# Designing a minibinder for a DUF4426 protein

Target, a DUF4426 domain-containing protein from Methylophaga sp.: MNKSFLQSVLSIVILMMTFSAQAQALWGETTLGMTPSEVIKMVEGSYLNEEGDTLETGAKELVQLDDLRVIKELYNVKFYFIDDALTQVTLNLIKQRSFPLTLLVFQSLTDALSSKYGKPLSRKIDSIKRIKTADAYWLSDGTIIDLQVKAVDDDPTSLNITYQLHLDPQQKSSTDLENL

Starting binder, 74 residues: MNYAKIYMPDQPKDENIEFLEFLYDIFERRGNKELKKQVKRLLKIVKKLPDDADEEIMKAVRDAIASFATVALN

Here is the predicted structure of the unmutated complex.
């Protein structure tokens, strides 16, 4: 009797741990829905930044990590939260260069990300009026990884890598129509 | 990819060096030993050039960098 109950409880605990192991990954060891305190404990060297920016989605940067080395470049990492729940992580290249030089950083990252996640779902380099861009993205286990380069006129070029939940509108539409 | 979209003319010598250093790393990570060696040789030449190197020489350097960059981006 006690052995059967203990086996059932142990199975429930193992199943709960399995569900936790399937939490939606974002970047590194961070997962969707972590609190700012959990991110700070998980990410060595990160700190609370209450003066962080706010995205148009309303997500607020509350945690930052400075000077993260990725390959041979340094990035500031910004962690964004809605209602104290992690929704997005963005790596921002610190050293700003011209667009042609930044394209070589973009290509190094594209090669590395492709080695990890396979061929990008899209890769484009565009110039429309005074705006120059390079974009690539991958899908990994429900997380979109979006590598973006942008230059306006002759301004210093920005580069960032964004990790966030991917919502597939086509998949949502199919689910909604299934019972019709 | 058009190499003119990748490389701006009249870049300072330090920027040409940085271009070649990025190209070296790209070809090294891809295991392209031949292009890696060619980039390294050009990098050594550029590092030895005087600040007032002849414009014909500097144009040849920029053209070579653009050719390497075109390969790297494809």
């Amino acid at each position: 009797m006690n052995k059967s109950f203990l086996q059932s409880v142990l199975s429930i605990v193992i199943l709960m741990m399995t569900f936790s192991a399937q939490a939606q990954a974002l970047w590194g060891e961070t997962t969707l829905g972590m609190t700012p305190s959990e991110v700070i404990k998980m990410v060595e060297g990160s700190y609370l930044n209450e003066e962080g920016d706010t995205l148009e989605t309303g997500a607020k940067e509350l945690v930052q990590l400075d000077d993260l080395r990725v390959i041979k470049e340094l990035y500031n990492v910004k962690f964004y939260f809605i209602d104290d729940a992690l929704t997005q992580v963005t790596l921002n290249l610190i050293k700003q260069r011209s667009f042609p030089l930044t394209l070589l950083v973009f290509q190094s990252l594209t090669d590395a990300l492709s080695s990890k996640y396979g061929k990008p779902l899209s890769r484009k380099i565009d110039s429309i009026k005074r705006i120059k861009t390079a974009d690539a993205y991958w899908l990994s286990d429900g997380t979109i990884i979006d590598l973006q380069v942008k230059a306006v006129d002759d301004d210093p070029t920005s580069l960032n890598i964004t990790y966030q939940l991917h919502l597939d509108p086509q998949q949502k539409s199919s689910t909604d129509l299934e019972n019709l | 990819m058009n190499y003119a979209k990748i490389y701006m003319p009249d870049q300072p010598k330090d920027e040409n060096i940085e271009f070649l250093e990025f190209l070296y790393d790209i070809f090294e990570r891809r295991g392209n030993k031949e292009l890696k060696k060619q980039v390294k040789r050009l990098l050594k030449i550029v590092k030895k050039l005087p600040d007032d190197a002849d414009e014909e020489i500097m144009k040849a350097v920029r053209d070579a960098i653009a050719s390497f960059a075109t390969v790297a981006l494809n």

The site centres on a target helix bearing nonpolar Pro100, Leu101, Leu103, Leu104 and Val105, bordered by charged residues including Lys72, Lys95, Arg97 and Asp111. The starting binder meets it mainly through helix 2.

All structures and outcomes here are predicted, and none comes from measurement. Residues belong to the binder unless identified as the target's, and the starting design is the initial running best.

## Trial 1: Asp10Leu

Problem: Asp10, in a loop, has no stable contact with the target. Suppose Asp10Leu were present. Would this be a poorer binder?

Solution: No, it is predicted to be about as good, and the running best stands. Leucine also finds no steady partner, which probably explains the tie.

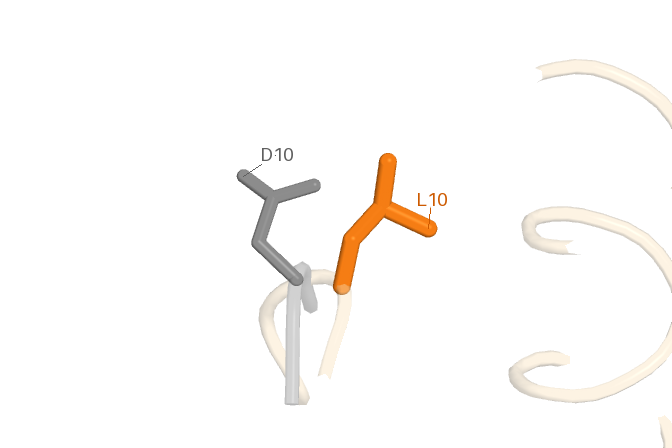
Asp10Leu is shown with the old side chain gray and the new one orange; target residues, blue in close-ups, are too distant to draw. Here and below, any dashes link polar atoms that lie close in one sampled model; the discussion ignores those that don't recur across predictions.

## Trial 2: Leu23Tyr

Problem: Leu23, in helix 2, rests against target Leu104. Predict the consequence of Leu23Tyr for target engagement.

Solution: Predicted engagement is far weaker, so Leu23 stays. The variant cannot be placed reliably on the target. A bulky ring with a polar hydroxyl may not fit where leucine does.

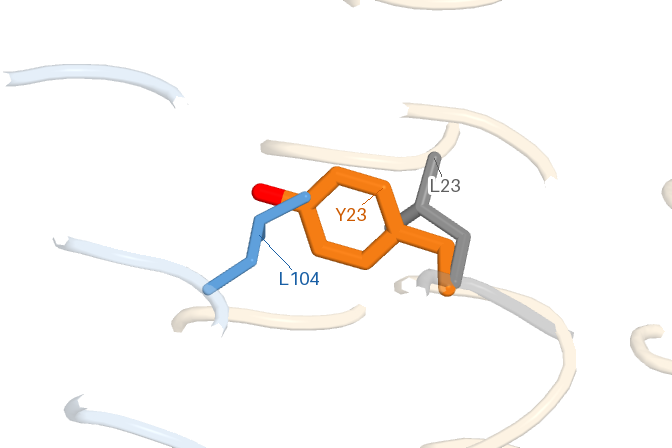
Leu23Tyr is shown beside target Leu104.

## Trial 3: Met8Glu/Ile26Arg/Ala69Pro

Problem: Ile26, in helix 2, touches target Leu104, while Met8 (helix 1) and Ala69 (helix 4) make no lasting target contact. Make a call on Met8Glu/Ile26Arg/Ala69Pro: keep, cut, or indifferent?

Solution: Cut; predicted binding worsens greatly, and no dependable pose emerges. Arginine may bring charge onto a nonpolar surface, and proline may disrupt helix 4, but no single replacement can be blamed.

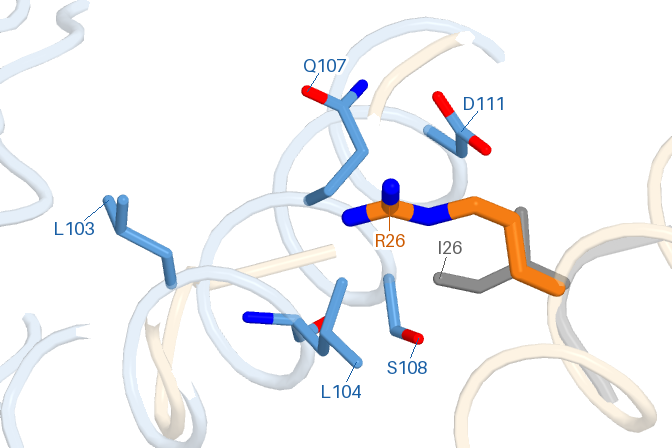
Ile26Arg is shown with target Leu103, Leu104, Gln107, Ser108 and Asp111.

## Trial 4: Lys33Glu

Problem: Lys33, in helix 3, has no regular partner on the target. Would Lys33Glu make this a poorer binder?

Solution: No, modelled binding is about the same, and Lys33 remains. Glutamate makes no steady contact either, so the target probably feels little of the charge reversal.

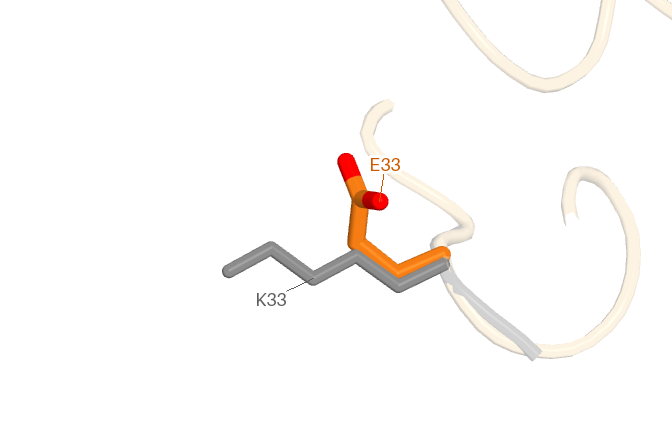
Lys33Glu is shown with no target residue near enough to draw.

## Trial 5: Phe22Leu

Problem: Phe22, in helix 2, spans target Glu73, Arg97, Leu101, Leu104 and Val105. Predict the effect of Phe22Leu on engagement.

Solution: Little change is expected, and the running best stands. Leucine keeps only target Leu104 and Val105, while binder Ile26 gains target Ser108. The aromatic ring appears dispensable if nonpolar contact survives.

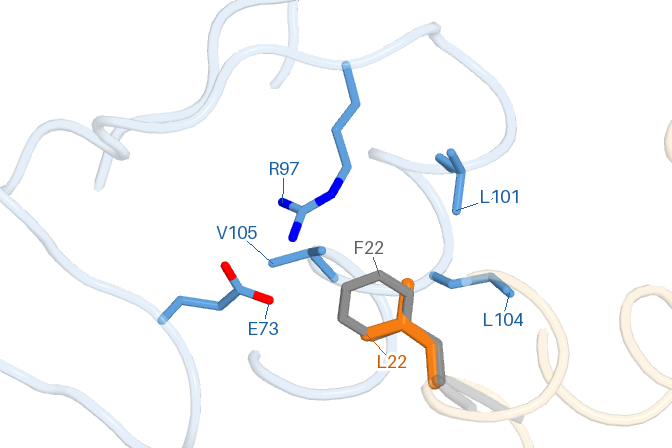
Phe22Leu is shown among target Glu73, Arg97, Leu101, Leu104 and Val105.

## Trial 6: Ile6Glu/Tyr7Phe/Phe19Ala

Problem: In helix 1, Ile6 grazes target Pro100 and Leu103, and Tyr7 grazes that same proline. Phe19, in helix 2, lies on target Pro100, Leu101 and Leu104. Ile6Glu/Tyr7Phe/Phe19Ala: keep, cut, or indifferent?

Solution: Keep; predicted binding improves, and this becomes the running best. Phe7 settles onto target Pro100 and Leu103, Ala19 only brushes target Leu101 and Leu104, and Glu6 has no steady partner. Binder Ile26 gains target Ser108. Removing the ring at position 19 may let the more hydrophobic ring at 7 reach the patch, though the individual contributions are unknown.

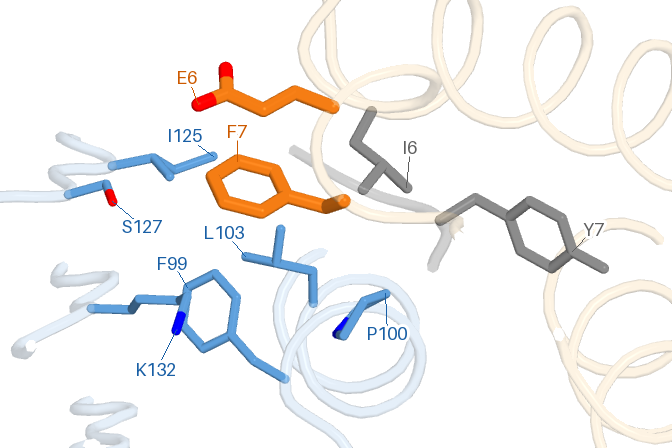
Tyr7Phe and Ile6Glu are shown with target Phe99, Pro100, Leu103, Ile125 and Lys132.

## Trial 7: Phe22Val/Asp25His

Problem: In helix 2, Phe22 covers the site's centre, and Asp25 forms a salt bridge with target Lys72. Suppose Phe22Val/Asp25His were present. Would binding suffer?

Solution: No, it is predicted to hold about level, leaving the running best unchanged. Val22 touches target Leu104 and Val105, and His25 meets target Ile71 in place of Lys72. The binder shifts, losing packing at target Pro100 and Arg97, but its Glu15 gains a hydrogen bond to target Ser98. Gains and losses may cancel.

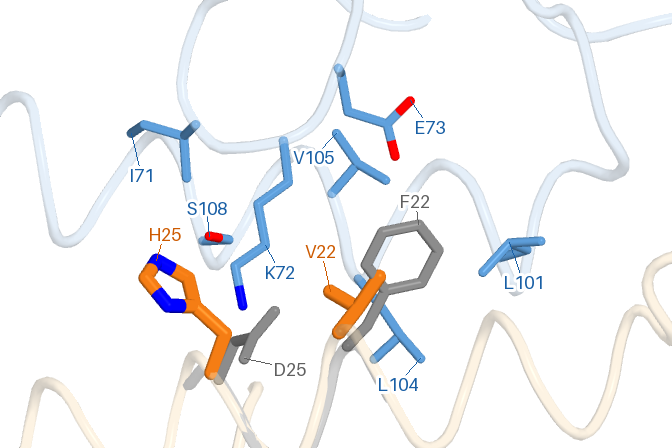
Phe22Val/Asp25His is shown with target Ile71, Lys72, Leu104 and Val105.

## Trial 8: Asp10Leu

Problem: In the running best, loop residue Asp10 lacks a stable target contact. Predict the consequence of Asp10Leu here.

Solution: Stronger engagement is predicted, and Leu10 joins the running best. It lies against target Leu101, extending the nonpolar interface. The same replacement is neutral in trial 1, so its value seems to depend on the trial 6 replacements, perhaps on the room Phe19 vacates.

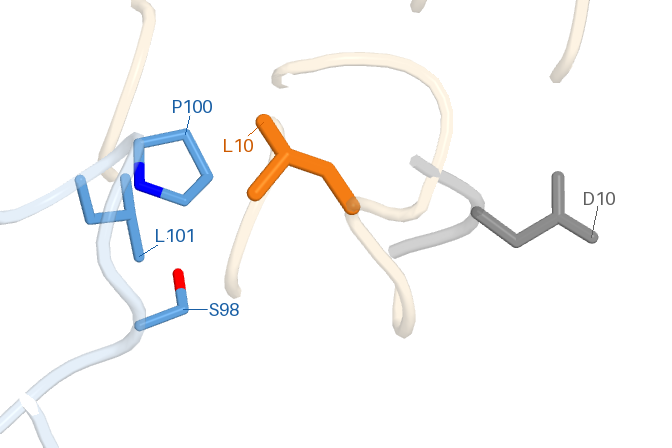
Asp10Leu is shown with target Ser98, Pro100 and Leu101.

## Trial 9: Pro12Ser/Phe22Leu

Problem: Loop residue Pro12 has no steady target partner, while Phe22 now touches target Glu73, Arg97, Leu104 and Val105. Pro12Ser/Phe22Leu: keep, cut, or indifferent?

Solution: Keep; computed binding improves, and both replacements enter the running best. Leu22 sits on target Leu101, Leu104 and Val105, a wholly nonpolar match. Ser12 makes no lasting contact but could relax the loop. Since Phe22Leu alone is neutral in trial 5, the credit remains unassigned.

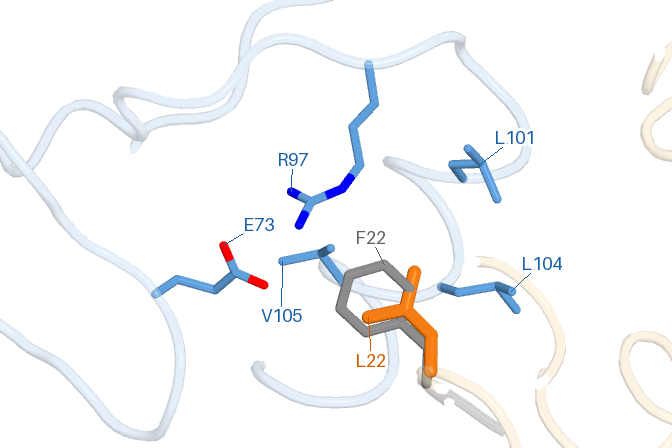
Phe22Leu is shown facing target Glu73, Arg97, Leu101, Leu104 and Val105.

## Trial 10: Leu22Lys/Leu73Ile

Problem: Leu22 contacts target Leu101, Leu104 and Val105. Leu73, in helix 4, touches target Gln107 and makes a backbone hydrogen bond to target Arg123. Would Leu22Lys/Leu73Ile give a poorer binder?

Solution: Yes, a far poorer one by prediction, and the pair is dropped. Lys22 bridges to target Glu73, but lies on nonpolar side chains and near positive target Arg97. Ile73 preserves the old contacts and adds target Leu103. Binder Glu6 loses target Phe99 and Lys132, its partners in the running best. The awkwardly placed lysine charge seems the likelier cause.

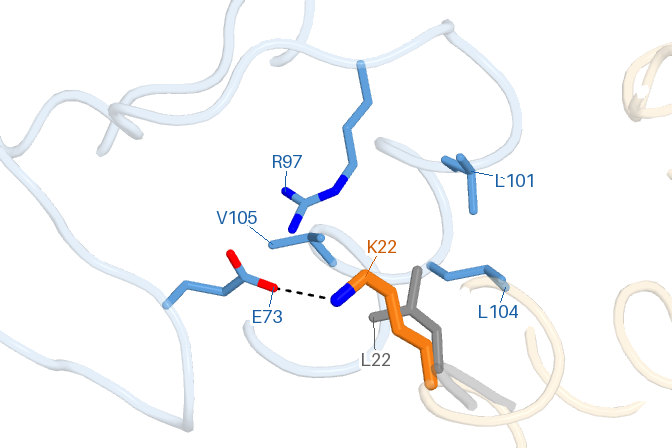
Leu22Lys is shown among target Glu73, Arg97, Leu101, Leu104 and Val105.

## Trial 11: Glu6Lys/Glu18Asp/Arg29Lys

Problem: Glu6 touches target Phe99 and pairs with target Lys132. In helix 2, Glu18 bridges to target Lys95 and Arg97 and touches target Leu101, while Arg29 skims target Ile71, Asp111 and Ala112. Glu6Lys/Glu18Asp/Arg29Lys: keep, cut, or indifferent?

Solution: Cut; predicted binding worsens. Lys6 loses the salt bridge, the shorter Asp18 retains only its bridge to target Arg97, and Lys29 has no steady contact. Poorer pairing with the target's positive rim is a plausible reason.

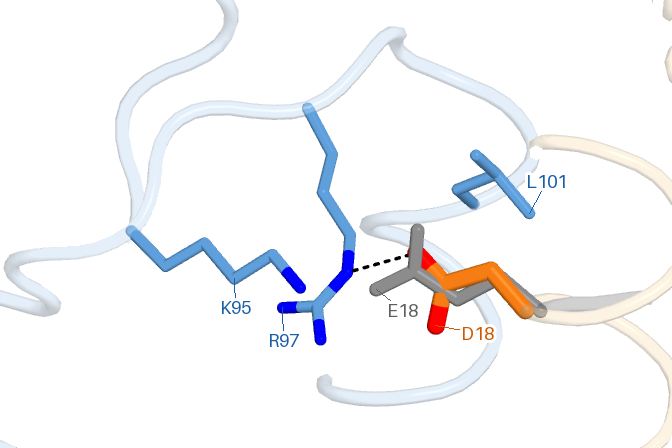
Glu18Asp is shown with target Lys95, Arg97 and Leu101.

## Trial 12: Glu6Asp/Glu15Asn/Ala72Met

Problem: Glu6 engages target Phe99 and Lys132, Glu15 (helix 2) leans on target Leu101, and Ala72 (helix 4) grazes target Gln107. Suppose Glu6Asp/Glu15Asn/Ala72Met were present. Would binding be poorer?

Solution: Yes, it is modelled as much poorer, so the running best stands. Asp6 and Asn15 make only glancing contacts. Met72 reaches target Leu104 and Gln107, while binder Ile26 loses its contact with that glutamine. The shorter side chains may lack reach, or methionine may crowd Ile26.

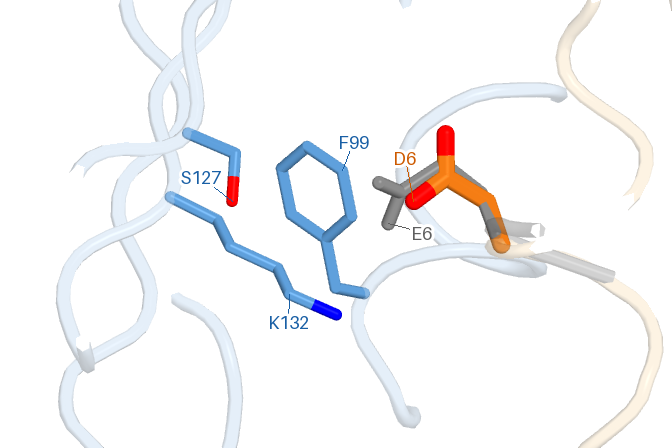
Glu6Asp is shown with target Phe99, Ser127 and Lys132.

## Trial 13: Phe7Leu/Ala19Met

Problem: Phe7 now rests on target Pro100 and Leu104, and Ala19 brushes target Leu101 and Leu104. Predict how Phe7Leu/Ala19Met affects engagement.

Solution: Weaker engagement is expected, and neither replacement is kept. Met19 presses against those leucines, but Leu7 only skims target Pro100 and Leu103, and binder Glu6 loses its partners. Moving bulk from position 7 to 19 may lift helix 1 away.

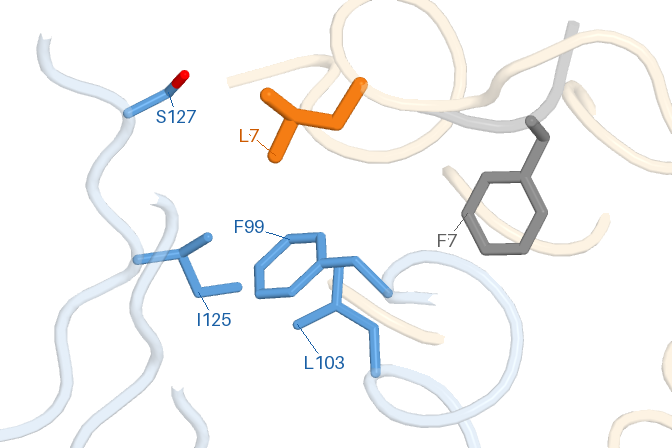
Phe7Leu is shown with target Phe99, Leu103, Ile125 and Ser127.

## Trial 14: Phe7Val/Glu18Asn/Arg29Lys

Problem: Phe7 covers target Pro100 and Leu104, Glu18 pairs with target Lys95 and Arg97, and Arg29 grazes target Ile71, Asp111 and Ala112. Phe7Val/Glu18Asn/Arg29Lys: keep, cut, or indifferent?

Solution: Cut; computed binding worsens. Val7 scarcely reaches target Pro100, and Lys29 only brushes target Ala112. Neutral Asn18 trades salt bridges for a hydrogen bond to target Arg97, and binder Glu6 loses its bridge too. Reduced packing and charge pairing may both contribute.

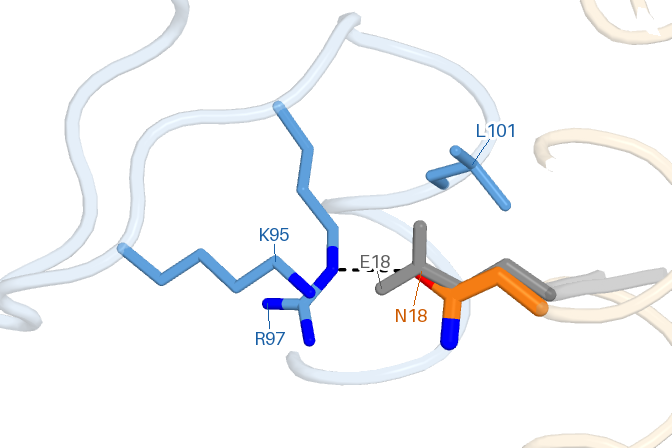
Glu18Asn is shown with target Lys95, Arg97 and Leu101.

## Trial 15: Arg29Phe

Problem: Arg29 lightly touches target Ile71, Asp111 and Ala112. Would Arg29Phe make a poorer binder?

Solution: No, it is predicted to be about as good, and Arg29 stays. Phe29 lies against target Asp111, Ala112 and Ser115. This largely polar edge may offer a hydrophobic ring little reward.

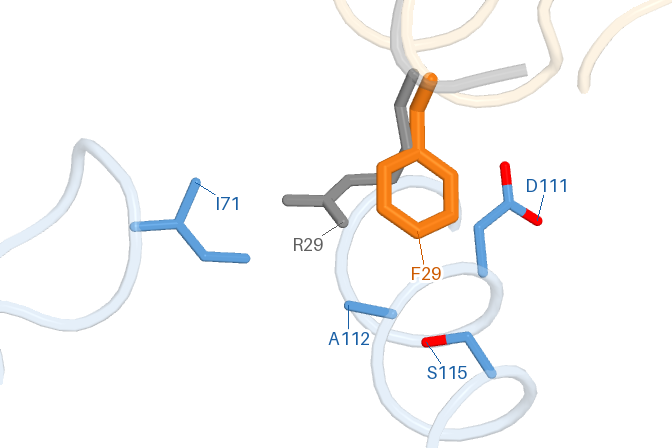
Arg29Phe is shown with target Ile71, Asp111, Ala112 and Ser115.

## Trial 16: Glu6Met/Phe7Leu/Leu73Phe

Problem: Glu6 meets target Phe99 and Lys132, Phe7 meets target Pro100 and Leu104, and Leu73 meets target Gln107 and Arg123. Predict the consequence of Glu6Met/Phe7Leu/Leu73Phe.

Solution: Predicted engagement weakens, and the set is dropped. Met6 touches target Phe99, Leu103 and Ile125 but cannot form a salt bridge, and Leu7 keeps only target Pro100. Binder Phe73 and Met1 also reach target Ile125. The added nonpolar contact apparently fails to offset the losses.

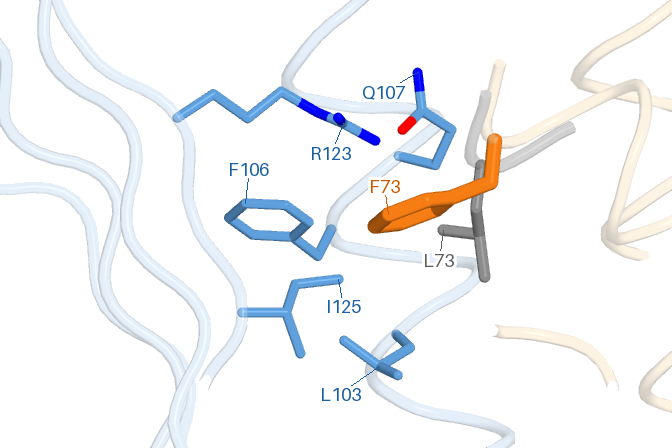
Leu73Phe is shown with target Leu103, Phe106, Gln107, Arg123 and Ile125.

## The final design and what the target wants

The overall best, from trial 9: MNYAKEFMPLQSKDENIEALELLYDIFERRGNKELKKQVKRLLKIVKKLPDDADEEIMKAVRDAIASFATVALN

It carries Ile6Glu/Tyr7Phe/Asp10Leu/Pro12Ser/Phe19Ala/Phe22Leu and is predicted to bind far better than the start, with a confidently modelled interface.

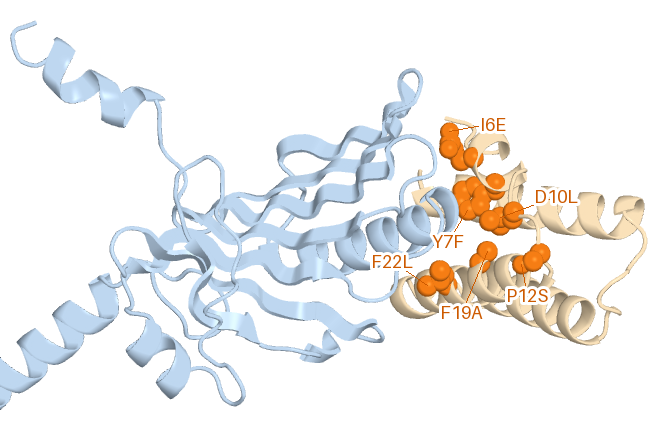
The final complex shows the target in pale blue and the binder in pale orange, with side chains that differ from the start as orange spheres.

The predictions favor nonpolar cover for target Pro100, Leu101, Leu104 and Val105, supplied by binder Phe7, Leu10, Leu22, Leu23 and Ile26, alongside a small Ala19. Position 22 tolerates several hydrophobic sizes, whereas every variant that shrinks Phe7 fares worse, though always with other replacements present.

Around that centre, the favored design pairs charges: binder Glu6 with target Lys132, Glu18 with target Lys95 and Arg97, Asp25 with target Lys72, and Arg30 with target Asp111. Glutamate's length and charge both seem useful at 6 and 18, while the Asp25 bridge appears replaceable. Binder Tyr3, Glu15 and Leu73 add contacts at the margins.

The predictions disfavor tyrosine at 23 and, less certainly, positive charge at 22 or 26 and proline in helix 4. Extra contact at the edges does not by itself improve predicted binding, but a neutral replacement can be worth retesting once its neighbours change.